Biochemist: The target is a bacterial DUF4160 domain-containing protein: MPAITRFRGLNIGIYTADHRPAHVHVEGAGLLIVFYLNCWTGPVAIRESYGANSKTEKQVANFLNENLQLLCTAWENFHGDPT

The starting design is a 94-residue minibinder: MARKSFRERLEELRRLVERLKREGASPLEIIYQMIEMGRDIAEDLARLRAPDGEEILAEIIEFEARVFREYGFSEREARRRARRLREAYRRAAQ

Where do they meet?

Structural biologist: Along the target's strands and neighbouring loops. The binder's second helix lies against target Y15, H25 and L32 and forms salt bridges with target R47 and E48. Its third and fourth helices and their connecting loop gather around target Y50. However believable, all the structures and binding effects here are computed, not measured.

Biochemist: Each variant builds on the best so far, the working design. Is binding stronger or weaker with Q33H and F68M together?

Structural biologist: Much weaker, by prediction. Binder Q33 originally rests against target Y15, and binder F68 against target Y50. The variant has no reliable placement on the target, and this pair alone cannot tell us which swap is responsible.

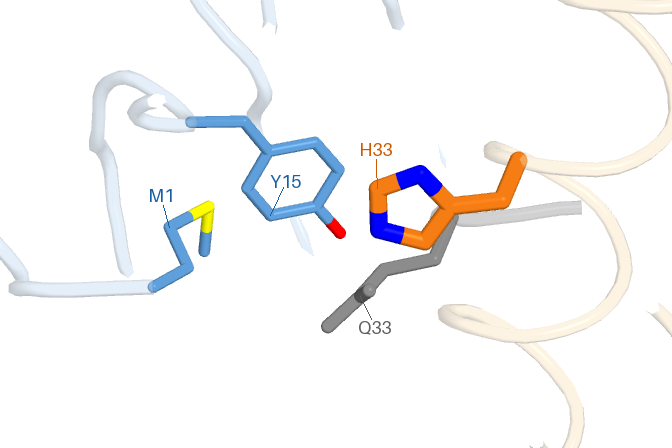
Q33H near target M1 and Y15, with the old side chain gray, the new one orange and target residues blue. Throughout, dashed lines are the polar contacts of just the one model drawn; the text follows the consensus of the predictions, so the two can differ.

Biochemist: What consequence do I31W and Q33V have?

Structural biologist: Predicted binding becomes far weaker. In the second helix, I31 touches target L32 and Q33 touches target Y15. Tryptophan adds considerable bulk, while valine is shorter than glutamine and less suited to a helix. Either might explain why no convincing complex emerges.

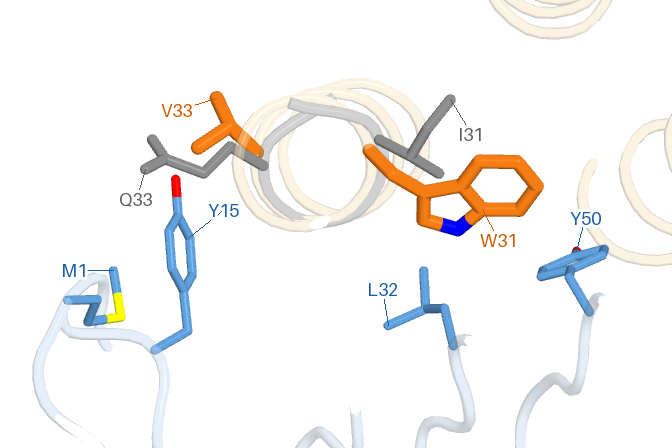
I31W and Q33V overlaid on the working design's pose, with target M1, Y15, L32 and Y50.

Biochemist: If we introduce F68Y and E77D, should we expect improvement?

Structural biologist: No, expect a steep decline. Both original residues contact target Y50, and E77 also hydrogen-bonds to the backbone of target G51. An added hydroxyl or a shortened acid could upset that fit, though the new contacts are too uncertain to read.

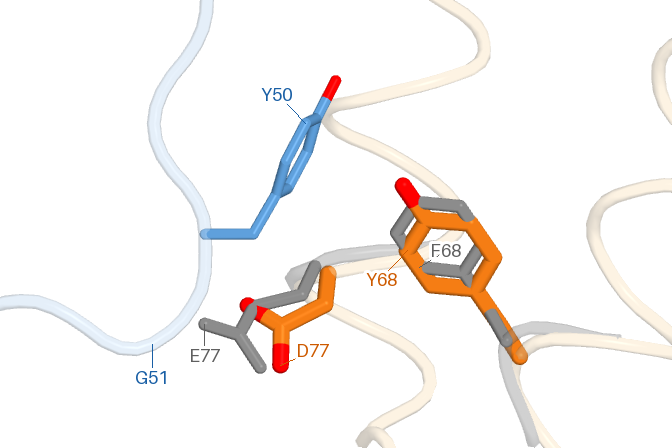
F68Y and E77D overlaid on the working design's pose, with target Y50 and G51.

Biochemist: What happens if we go with F68M alone?

Structural biologist: Modelled binding gets much weaker, with no dependable pose, so this swap does harm even without Q33H. Methionine is still hydrophobic, which suggests that the third helix needs phenylalanine's flat, rigid shape against target Y50.

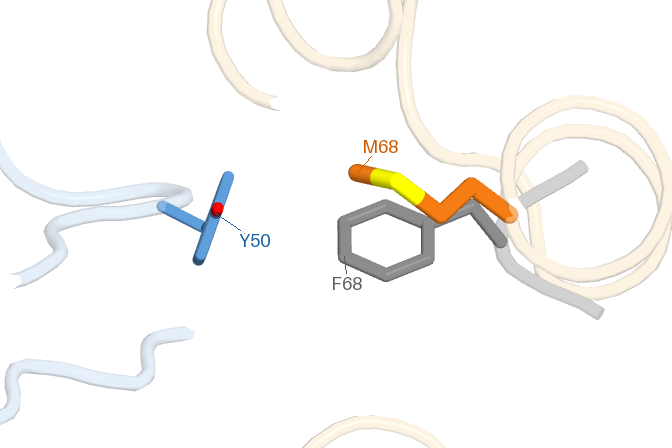
F68M beside target Y50.

Biochemist: Characterise the outcome of F73L.

Structural biologist: Severely impaired binding is predicted. F73 reaches target Y50 from a binder loop, and with leucine the docking becomes uncertain. The smaller side chain probably cannot replace the contact between two aromatic rings.

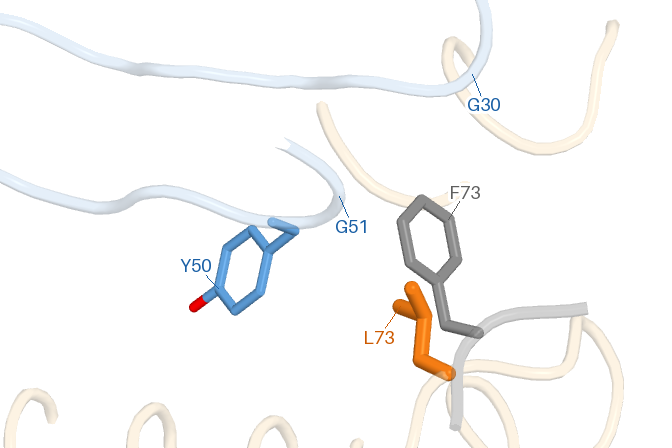
F73L with target G30, Y50 and G51.

Biochemist: Would I35L with F73E help or hurt?

Structural biologist: Hurt badly, according to the prediction, which finds no clear binding arrangement. Binder I35, in the second helix, only grazes target L32, V34, R47, E48 and Y50. Replacing the F73 ring beside target Y50 with a charge looks costly, but I35L may contribute too.

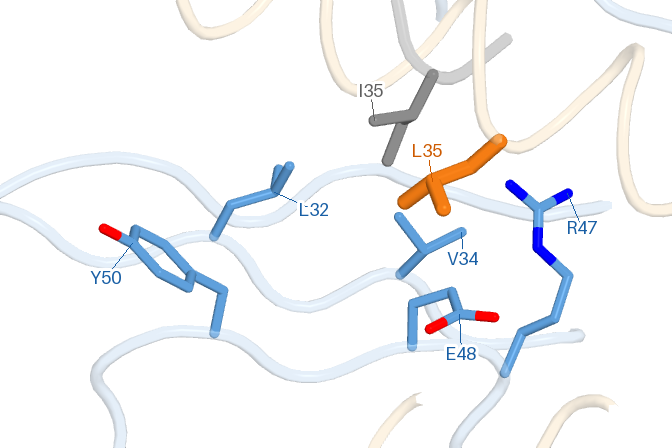
I35L with target L32, V34, R47, E48 and Y50.

Biochemist: Pick the word for R39L: stronger or weaker?

Structural biologist: Weaker, by a wide computed margin. From the second helix, R39 hydrogen-bonds to target Y36 and pairs with target E48, despite lying against the target's positive R47. Leucine can make neither polar interaction, perhaps why the binder no longer settles into a credible position.

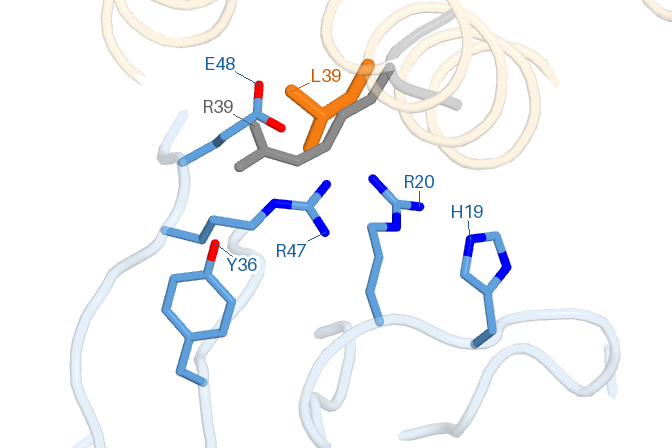
R39L with target H19, R20, Y36, R47 and E48.

Biochemist: What does R84Y do to binding?

Structural biologist: It is predicted to become much weaker. R84, in the fourth helix, leans on target E48. With no trustworthy pose for the tyrosine variant, the contacts don't explain so large a loss.

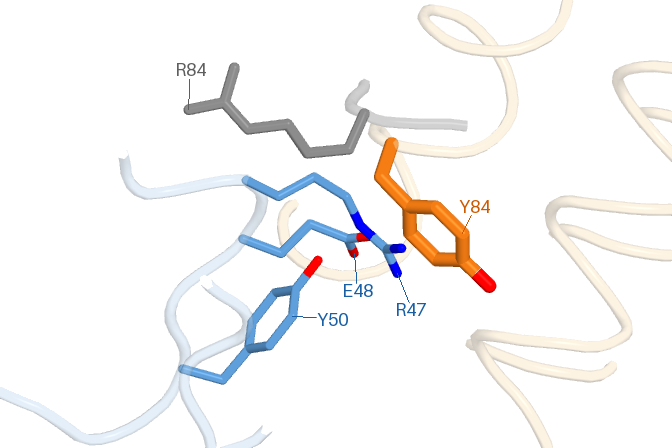
R84Y overlaid on the working design's pose, with target R47, E48 and Y50.

Biochemist: Should we expect Y32A to improve the binder?

Structural biologist: Yes, improvement is expected, and this becomes the working design. Binder Y32 touches target Y15, H25, L32 and V34, whereas alanine keeps only Y15 and L32. Meanwhile binder E36 gains packing and a hydrogen bond with target H25, and binder L28 loses contact with target E27. The small side chain may let the second helix settle differently among its present neighbours.

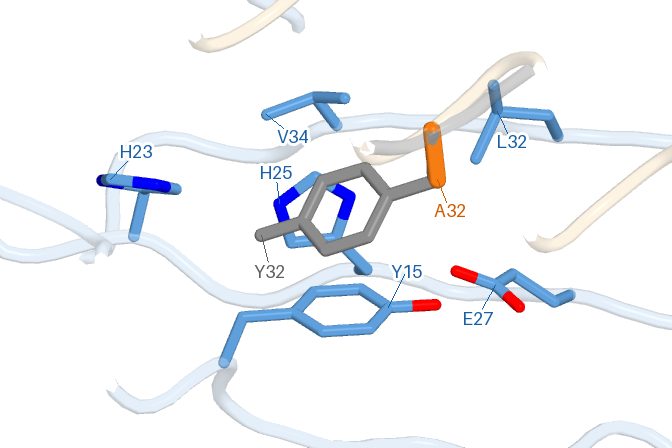
Y32A with target Y15, H23, H25, E27, L32 and V34.

Biochemist: From there, what happens with A32G and F68Y?

Structural biologist: Computed binding drops sharply, leaving no reliable complex. Glycine removes the methyl group touching target Y15 and L32 and may loosen the helix, while F68Y adds a hydroxyl near target Y50. Both variants containing F68Y fare poorly, but neither isolates it.

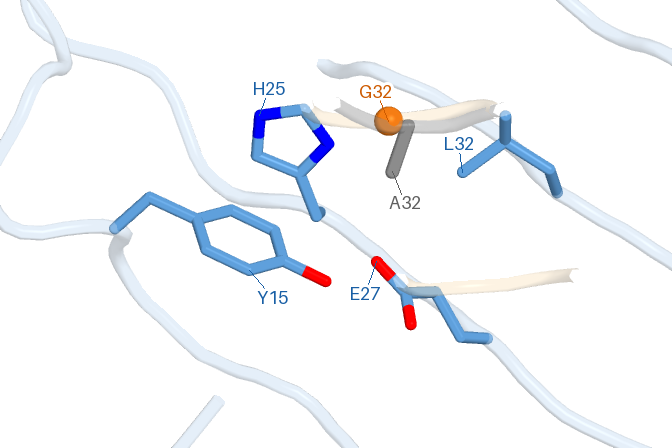
A32G overlaid on the working design's pose, with target Y15, H25, E27 and L32.

Biochemist: How would you characterise L28E with A32I?

Structural biologist: Impaired binding, in the model. Binder L28 lies against target G28, G30 and L31. Glutamate there hydrogen-bonds to the G30 backbone but approaches the target's negative E27. Isoleucine at binder position 32 touches target H25, E27 and L32, giving up Y15. Charge repulsion or the altered packing could be the cost.

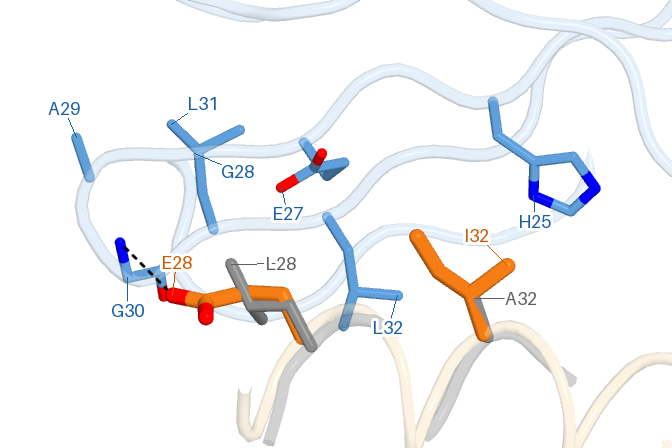
L28E and A32I with target H25, E27, G28, G30, L31 and L32.

Biochemist: Do Q33Y and R80I help or hurt the interaction?

Structural biologist: They are predicted to hurt greatly. Binder Q33 contacts target Y15, while binder R80 touches target Y50 and hydrogen-bonds to the S49 backbone. The variant docks differently, with Y33 on target L70 and I80 on target F78. Losing the original contacts may permit that move, though I can't separate the swaps.

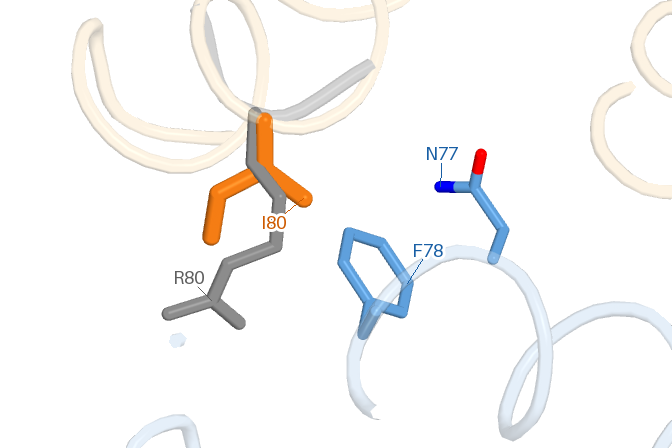
R80I near target N77 and F78, with the earlier binder overlaid on the variant's pose.

Biochemist: Stronger or weaker for F73M?

Structural biologist: Far weaker, as modelled, and without a well-defined pose. Like leucine, methionine offers a greasy side chain in place of the ring against target Y50. That strengthens the inference that hydrophobicity alone is insufficient here.

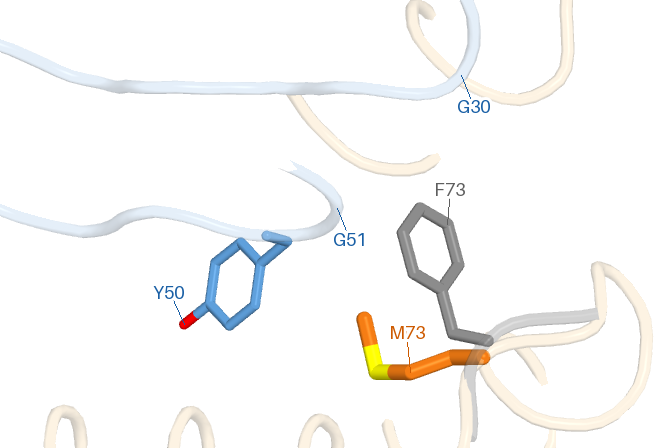
F73M overlaid on the working design's pose, with target G30, Y50 and G51.

Biochemist: What is the consequence of Q33H by itself?

Structural biologist: Predicted binding becomes weaker. Histidine rests on target Y15 just as glutamine does, so the contacts offer no clear explanation.

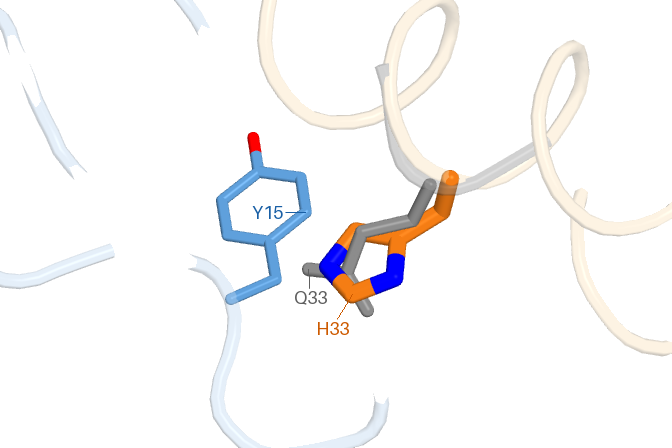
Q33H beside target Y15.

Biochemist: Would you expect a gain from R39M with E77K?

Structural biologist: No, expect a large decline. Binder R39 still hydrogen-bonds to target Y36 and lies against R47, while binder E77 now only brushes target Y50 and G51. Losing that bond or reversing the charge at 77 could matter, but the variant cannot be placed with confidence.

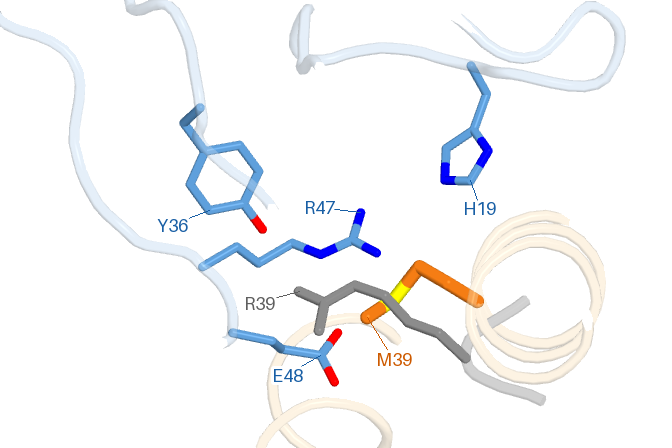
R39M with target H19, Y36, R47 and E48.

Biochemist: What happens if we go with D40G?

Structural biologist: Nothing really; predicted binding is roughly unchanged. Binder D40 touches and hydrogen-bonds to target H19, whereas glycine makes no lasting contact. That link to a target loop seems dispensable, although the working design keeps D40.

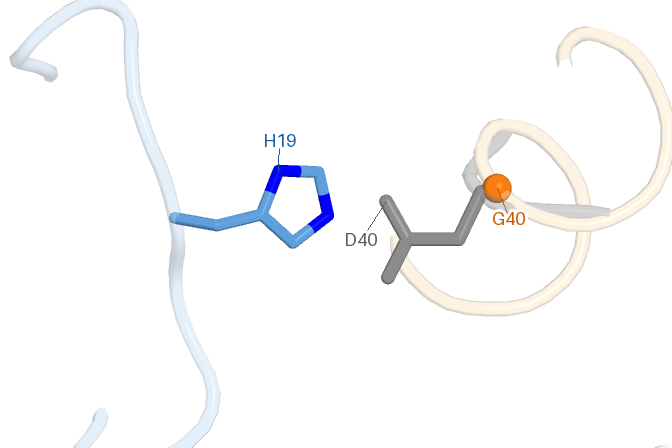
D40G beside target H19.

Biochemist: Characterise L28G together with R84F.

Structural biologist: Improved binding is predicted, and both swaps carry forward. Glycine gives up leucine's contacts with target G28, G30 and L31, merely skimming E27 and L32. Binder F84 covers target R47 as well as E48. Elsewhere, binder S26 gains a hydrogen bond to target E27, and binder E29 and A32 reach target M1 and H25 respectively. Binder R39 and R80 lose their packing on target R47 and Y50. Less bulk at 28 may let the helix approach differently, and the ring may suit the long side chains opposite 84, but the credit belongs to the pair.

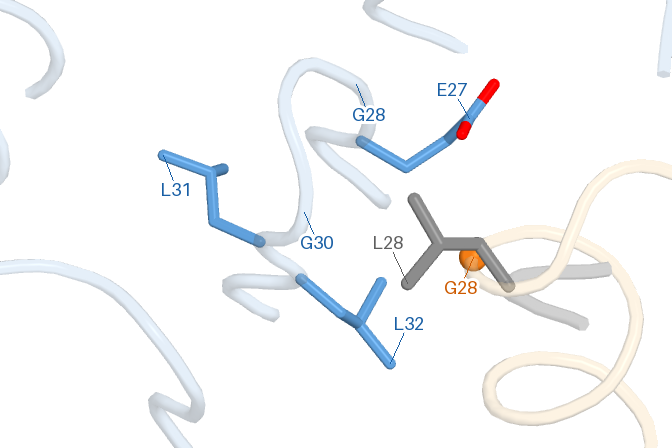
L28G with target E27, G28, G30, L31 and L32.

Biochemist: Would E36F help or hurt?

Structural biologist: Hurt, and heavily, by prediction. Although near the target's acidic D18, binder E36 touches target H25 and forms a salt bridge with R47. Phenylalanine yields no convincing pose, plausibly because it removes that charge pairing and puts a bulky ring in polar surroundings.

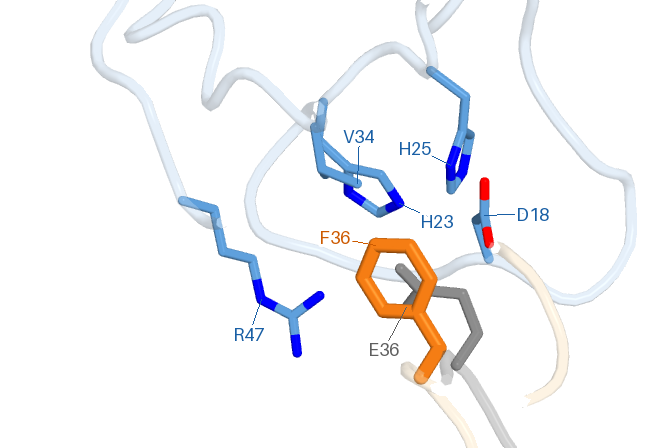
E36F with target D18, H23, H25, V34 and R47.

Biochemist: Which word fits A32Y, stronger or weaker?

Structural biologist: Stronger in the prediction, so it joins the working design. Tyrosine keeps alanine's contacts with target Y15, H25 and L32, reaches V34, and hydrogen-bonds to D18 and H23, bonds the starting tyrosine lacks. Binder E29 and Q33 gain hydrogen bonds to target Y15, and binder F73 reaches target G51, while binder E36 leaves target H25. Presumably the background with L28G and R84F positions the ring so that its hydroxyl finds partners.

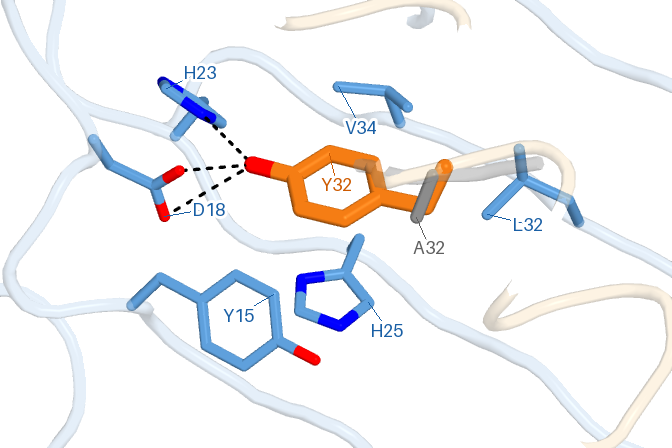
A32Y with target Y15, D18, H23, H25, L32 and V34.

Biochemist: Which design is best overall?

Structural biologist: That one. It differs from the start only by L28G and R84F, yet has far better predicted binding and a confidently modelled interface. Its sequence is: MARKSFRERLEELRRLVERLKREGASPGEIIYQMIEMGRDIAEDLARLRAPDGEEILAEIIEFEARVFREYGFSEREARRRARFLREAYRRAAQ

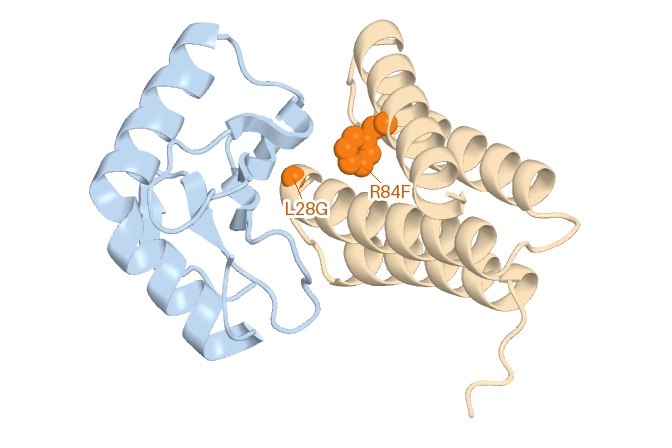
The whole final complex, with the target pale blue, the binder pale orange and side chains that differ from the start as orange spheres.

Biochemist: So what does this target want from a binder?

Structural biologist: The predictions favor phenylalanines at binder positions 68 and 73 against target Y50. Nearby, binder E77 and R80 hydrogen-bond to the target backbone, and binder R81 pairs with target E48. Along the second helix, they favor I31 against target L32, glutamine at 33 for target Y15, glutamate at 36 for target R47, and keeping arginine at 39. D40 appears optional. Glycine at 28 and phenylalanine at 84 are favored together, and with them tyrosine at 32, although alanine does better there without them.

They argue against replacing the rings at 68 or 73 with nonaromatic side chains, trading the charges at 36 or 39 for hydrophobic groups, or using histidine at 33. Nor should any ring be assumed to suit 84, since tyrosine there is predicted to weaken the starting design greatly.